Student: The target is a phage associated protein from Neisseriaceae, with this sequence: MSSIEQRLDYLEESNEALRMQNHVLATALKGMIRALPAETAQDVVESIQLAFEDALAELDYEDSPNIDLFHDVTYAFFREKQR

The starting minibinder is: MSEEEKKRRDRASLRRARRVLDRVFEIVRAIVKDEELYYKISDVLYELEDLLEEAEADPDKGMSAEFAEAFRKLAELFLELAAKEAN

Here is the predicted structure of the unmutated complex.
Amino acid sequence: MSSIEQRLDYLEESNEALRMQNHVLATALKGMIRALPAETAQDVVESIQLAFEDALAELDYEDSPNIDLFHDVTYAFFREKQR
Amino acid sequence: MSEEEKKRRDRASLRRARRVLDRVFEIVRAIVKDEELYYKISDVLYELEDLLEEAEADPDKGMSAEFAEAFRKLAELFLELAAKEAN
Repeated sequence: MSSIEQRLDYLEESNEALRMQNHVLATALKGMIRALPAETAQDVVESIQLAFEDALAELDYEDSPNIDLFHDVTYAFFREKQR
Repeated sequence: MSEEEKKRRDRASLRRARRVLDRVFEIVRAIVKDEELYYKISDVLYELEDLLEEAEADPDKGMSAEFAEAFRKLAELFLELAAKEAN
């Protein structure tokens, strides 16, 4: 196995671990929000949306190459149950 | 809905949230490797635990702003975690 192939395997494994970590944390955060009283949960969601909007605005101002990825990930976080 | 029915429902919701928070502590301990970030996240989780305990004791207290700020901090830390591991 070449050095390049070993490096690609490592990066693929690391990428999958990051995806799993993000999914687990997002699921946990949504579960906590869903368990709160309804009025509190609504305020929490709004506060998180403001935090995401602020982060997106900073990435846009800096002309970051990560803007599209950030938008896709945060959009998925707020999606309703899949059809 | 009577005030007593609402209080009972809210207390039940907060107890469920407390059990979910216990699970979140376990998840964070297992998957967050950066020591400084782990302690920052853990501090917010402890703040949430205190807020849940206080809200359960007095559901009428109206702690919505405190919960909103704590969850905002947690969301920001999760974003920081994702960015740090991408680098």

Tutor: Every structure and binding effect here is a prediction, as none of these binders has been made or tested.

Student: What happens with valine in place of the binder's Phe71?

Tutor: Phe71, on the third helix, rests against the target's Leu29, Met32, Ile33, Leu36 and Val44. The variant underperforms in silico and has no reliable placement on the target. Valine is probably too small to fill that hydrophobic patch.

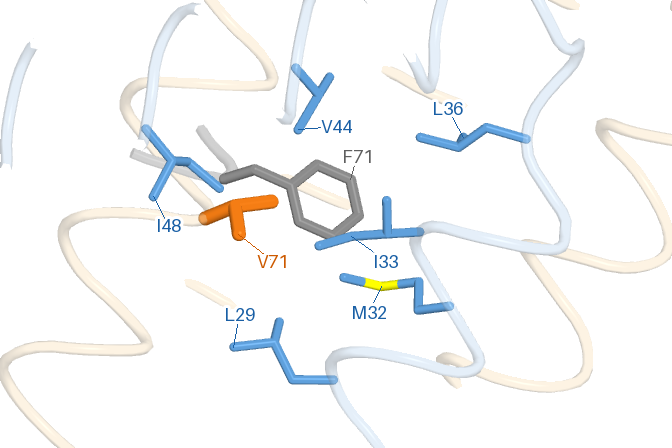
Valine in place of Phe71 near the target's Leu29, Met32, Ile33 and Val44, with the old side chain gray, the new one orange and target residues blue. Only one of the repeated predictions is pictured each time, with dashes for its possible hydrogen bonds; the description keeps to bonds found in a majority of the models.

Student: And methionine in place of Phe67, which touches the target's Leu36 and Thr40?

Tutor: Predicted binding is essentially unchanged, so the parent sequence stays. Methionine keeps Thr40 but loses Leu36, suggesting that a flexible nonpolar chain can substitute for this ring.

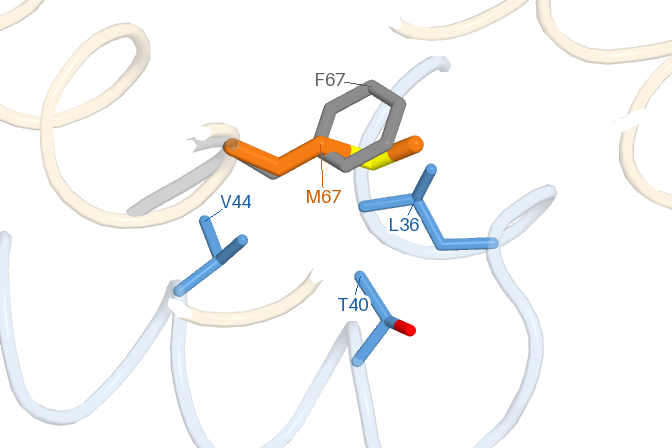
Methionine in place of Phe67, with the target's Leu36, Thr40 and Val44.

Student: What about arginine in place of Phe71, against that hydrophobic patch?

Tutor: The modelled interaction gets weaker, and the binder's position is uncertain. Arginine has length, but burying its charge among nonpolar side chains is likely costly.

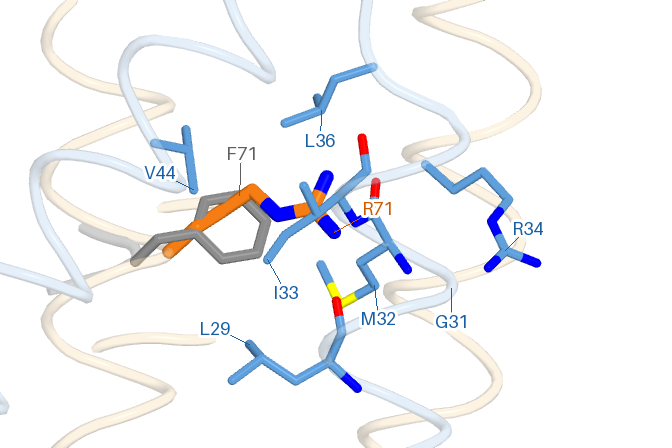
Arginine in place of Phe71, overlaid on the parent's pose near the target's Met32, Ile33 and Val44.

Student: Suppose the binder has glycine in place of Asp10 and tyrosine in place of Phe67.

Tutor: Asp10, on the first helix, touches the target's Pro37, while Phe67 meets Leu36 and Thr40. Predicted binding is reduced, with no trustworthy arrangement of the complex. Glycine may loosen the helix, or tyrosine's hydroxyl may fit poorly; their effects cannot be separated.

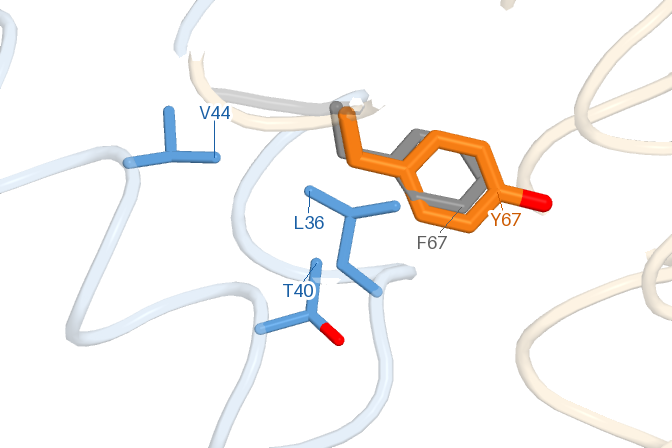
Tyrosine in place of Phe67, with the target's Leu36, Thr40 and Val44.

Student: How does glutamate in place of Val20 fare? That first-helix valine touches the target's Met32.

Tutor: This variant outperforms in silico and becomes the parent sequence. Glu20 reaches Gly31 as well as Met32. Its longer chain may lie over the space left by glycine while keeping its charge in water. Contacts shift elsewhere too: the binder's Leu48 gains Met32 and Ala75 gains the target's Phe52, while Phe71 loses Leu29.

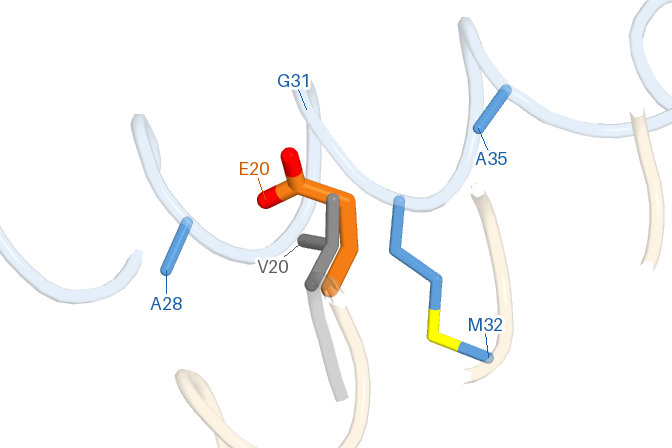
Glutamate in place of Val20, with the target's Ala28, Gly31, Met32 and Ala35.

Student: The binder's neighbouring Leu21 also touches Met32. What does asparagine in place of Leu21 do?

Tutor: It weakens the modelled interaction. Asparagine still meets Met32, but a polar amide is probably a poorer partner for methionine. Glu20 also loses the target's Gly31.

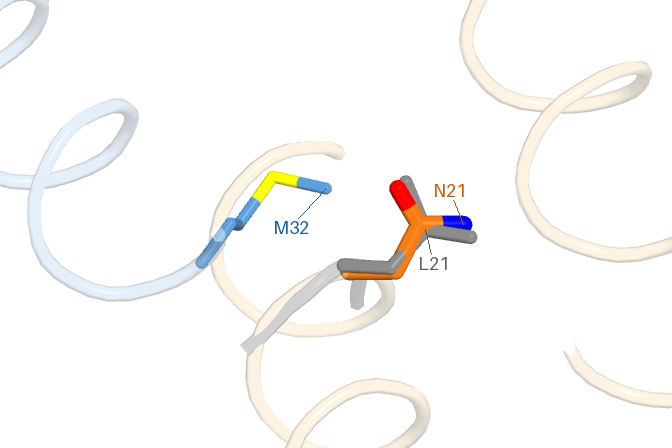
Asparagine in place of Leu21, beside the target's Met32.

Student: What about alanine in place of Glu20, together with glutamate in place of Lys73?

Tutor: Glu20 covers the target's Gly31 and Met32, whereas Lys73, on the third helix, has no lasting contact with the target. The pair underperforms in silico. Ala20 retains only Met32, and Glu73 makes no persistent contact either. The shorter reach at position 20 could be responsible, though this variant does not isolate it.

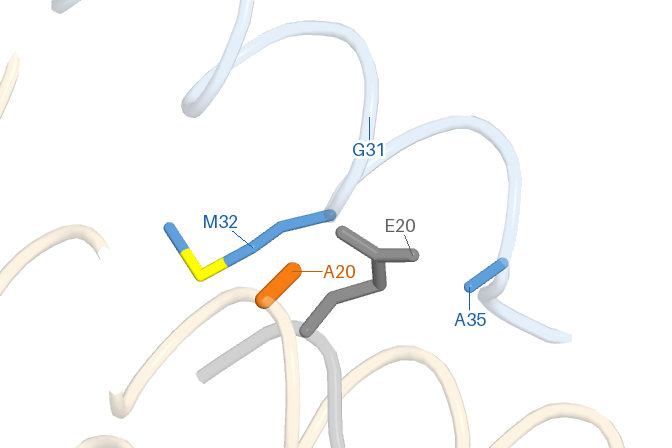
Alanine in place of Glu20, with the target's Gly31, Met32 and Ala35.

Student: And lysine in place of the binder's Leu74, which lies against the target's Leu29?

Tutor: Predicted binding is reduced. Lysine finds no stable partner on the target, and the binder's Val24 also loses Leu29. A charged group seems ill suited to covering that leucine.

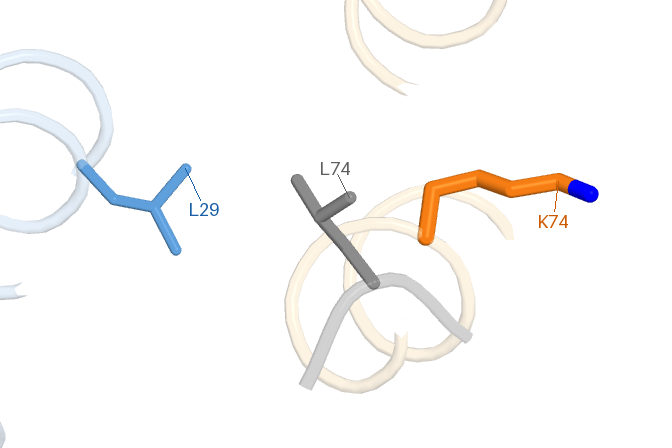
Lysine in place of Leu74, near the target's Leu29.

Student: What if alanine in place of Glu20, over Gly31 and Met32, is the only edit?

Tutor: The modelled interaction gets much weaker, and no dependable binding position emerges. Since valine also does less well than glutamate, reach or charge probably matters here. The contacts do not explain why the drop is milder with Glu73 present.

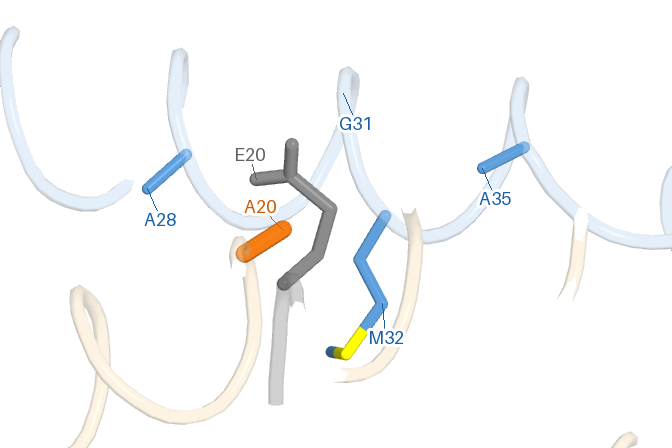
Alanine alone in place of Glu20, with the target's Ala28, Gly31 and Met32.

Student: How about tryptophan in place of Ala75? That third-helix alanine meets the target's Ile48 and Phe52.

Tutor: The variant underperforms in silico. Tryptophan keeps Ile48 and reaches the target's Leu29, Phe70, Val73 and Phe77, but the binder's Ser64 loses its hydrogen bond to Asp43, and Leu48 leaves Met32. The bulky ring may wedge the surfaces out of their fit, so touching more residues need not help.

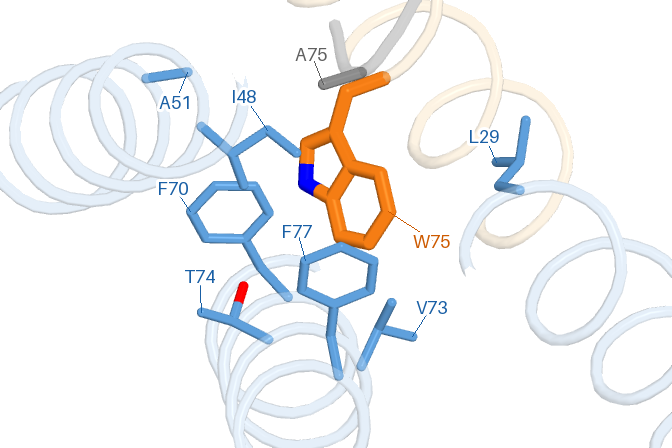
Tryptophan in place of Ala75, among the target's Leu29, Ile48, Phe70, Val73 and Phe77.

Student: The binder's Arg72 forms a salt bridge with the target's Asp54. What about glutamate in place of Arg72?

Tutor: That reduces predicted binding. Glutamate hydrogen-bonds to the target's Ser47 and touches Ala51, but the salt bridge is gone. Placing a negative charge near Asp54 probably adds repulsion.

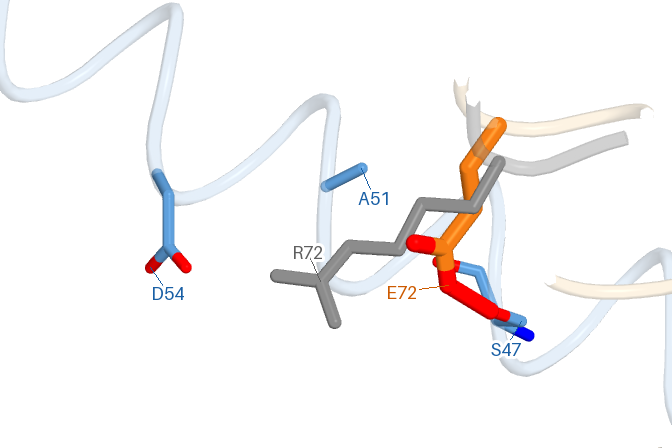
Glutamate in place of Arg72, with the target's Ser47, Ala51 and Asp54.

Student: What comes of tyrosine in place of Leu14, with glutamine in place of Glu85?

Tutor: Leu14, on the first helix, touches the target's Pro37, and Glu85, at the end of the third, touches Leu18. The modelled interaction gets stronger, and the parent sequence takes both edits. Tyr14 spans Leu36 and Pro37, while Gln85 keeps Leu18 and hydrogen-bonds to the target's Gln21. Either the broader ring or the new bond could account for the gain.

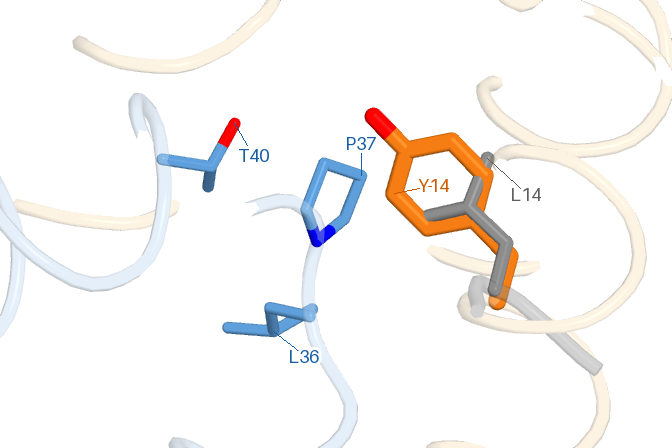
Tyrosine in place of Leu14, with the target's Leu36, Pro37 and Thr40.

Student: Then what about leucine in place of Tyr14, on Leu36 and Pro37, with Gln85 kept?

Tutor: Predicted binding is sharply reduced. Leucine touches only Pro37, and the binder's Ser13 loses that proline. This isolates tyrosine's contribution: its flat ring likely covers the target's loop better than leucine can.

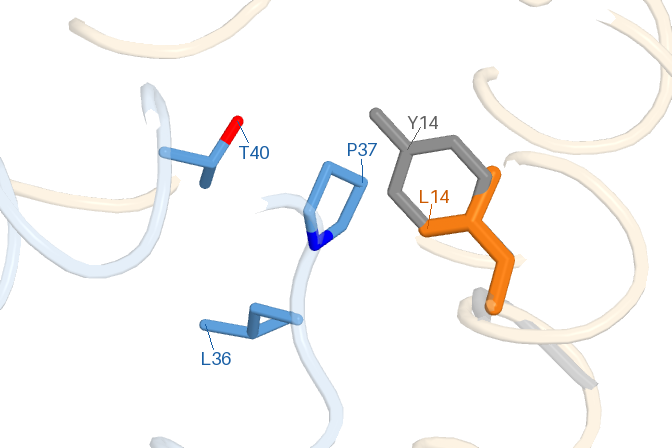
Leucine in place of Tyr14, with the target's Leu36, Pro37 and Thr40.

Student: And isoleucine in place of Phe71, which now contacts the target's Met32, Ile33, Val44 and Ile48?

Tutor: It underperforms in silico. Isoleucine holds only Ile33 and Ile48, and the hydrogen bonds from the binder's Ser64 to Asp43 and from Ala68's backbone to Ser47 disappear. Taken with valine and arginine, this suggests the site needs a side chain both large and nonpolar.

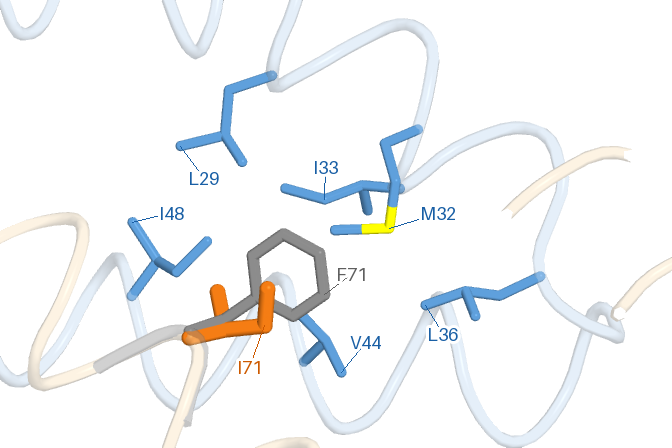
Isoleucine in place of Phe71, with the target's Met32, Ile33, Val44 and Ile48.

Student: What does tyrosine in place of Phe78 do? That third-helix ring sits against the target's Leu25 and Leu29.

Tutor: Predicted binding is improved, and the edit joins the parent sequence. Tyr78 hydrogen-bonds to the backbone of the target's Asn22 and nestles against Leu25, Ala26, Val73 and Phe77, though no longer Leu29. The hydroxyl probably pays off because it finds a partner while the ring stays in nonpolar surroundings. The binder's Gln85 also gains a hydrogen bond to Asn22.

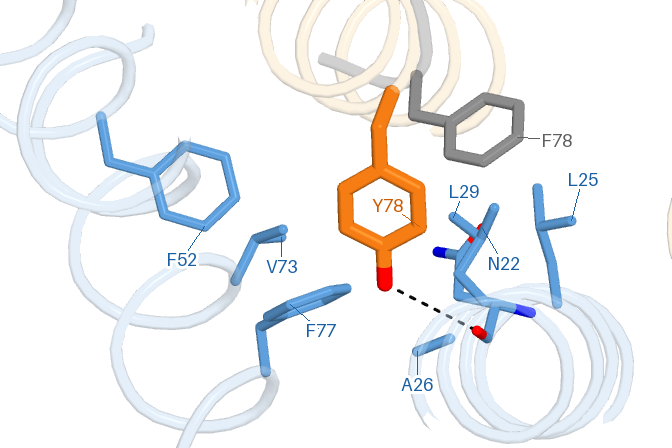
Tyrosine in place of Phe78, with the target's Asn22, Leu25, Ala26, Val73 and Phe77.

Student: What about glutamine in place of Phe67, plus tryptophan in place of Ala83?

Tutor: Phe67 touches the target's Leu36 and Thr40, and Ala83, late in the third helix, touches Phe70. Together the edits make the modelled interaction far weaker. Gln67 keeps only Thr40, and Trp83 reaches nothing beyond Phe70. Methionine at 67 also loses Leu36 with no evident cost, so glutamine's polarity or tryptophan's bulk is a likelier cause, though neither is isolated.

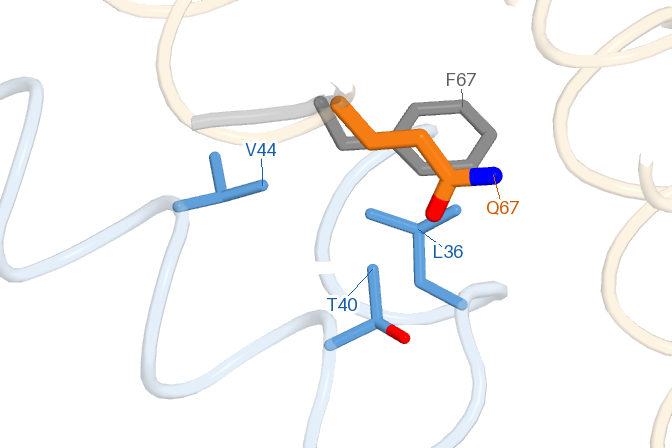
Glutamine in place of Phe67, with the target's Leu36, Thr40 and Val44.

Student: Which design comes out best overall?

Tutor: The one carrying Tyr14, Glu20, Tyr78 and Gln85. It far outperforms the starting design in silico, with a confidently predicted interface. Its sequence is: MSEEEKKRRDRASYRRARRELDRVFEIVRAIVKDEELYYKISDVLYELEDLLEEAEADPDKGMSAEFAEAFRKLAELYLELAAKQAN

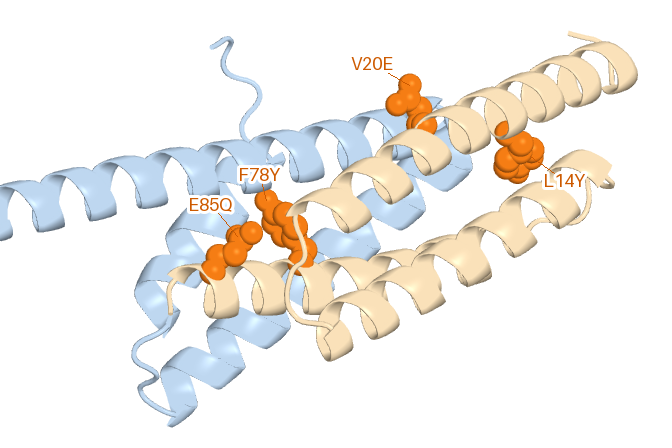
The whole final complex, with the target pale blue, the binder pale orange and side chains that differ from the start as orange spheres.

Student: So what does this target want from a binder?

Tutor: The predictions favor a largely nonpolar face built from the first and third helices, with aromatic rings at key positions. On the binder, Phe71 fills the patch around the target's Met32, Ile33, Val44 and Ile48, Tyr14 covers Leu36 and Pro37, and Tyr78 combines packing with a hydrogen bond to Asn22's backbone. Leucines at binder positions 21 and 74 suit the target's Met32 and Leu29, and position 67 accepts phenylalanine or methionine.

Among polar residues, the predictions favor glutamate at 20, lying over the target's Gly31 and Met32. They prefer arginine to glutamate at 72, although in the final model it rests on Ala51 without the salt bridge. Gln85 is carried along, with no benefit established on its own.

They disfavor smaller side chains at binder positions 14, 20 and 71, polar or charged replacements at 21, 71 and 74, and a bulky ring at 75, where alanine already fits against the target's Ile48 and Phe52.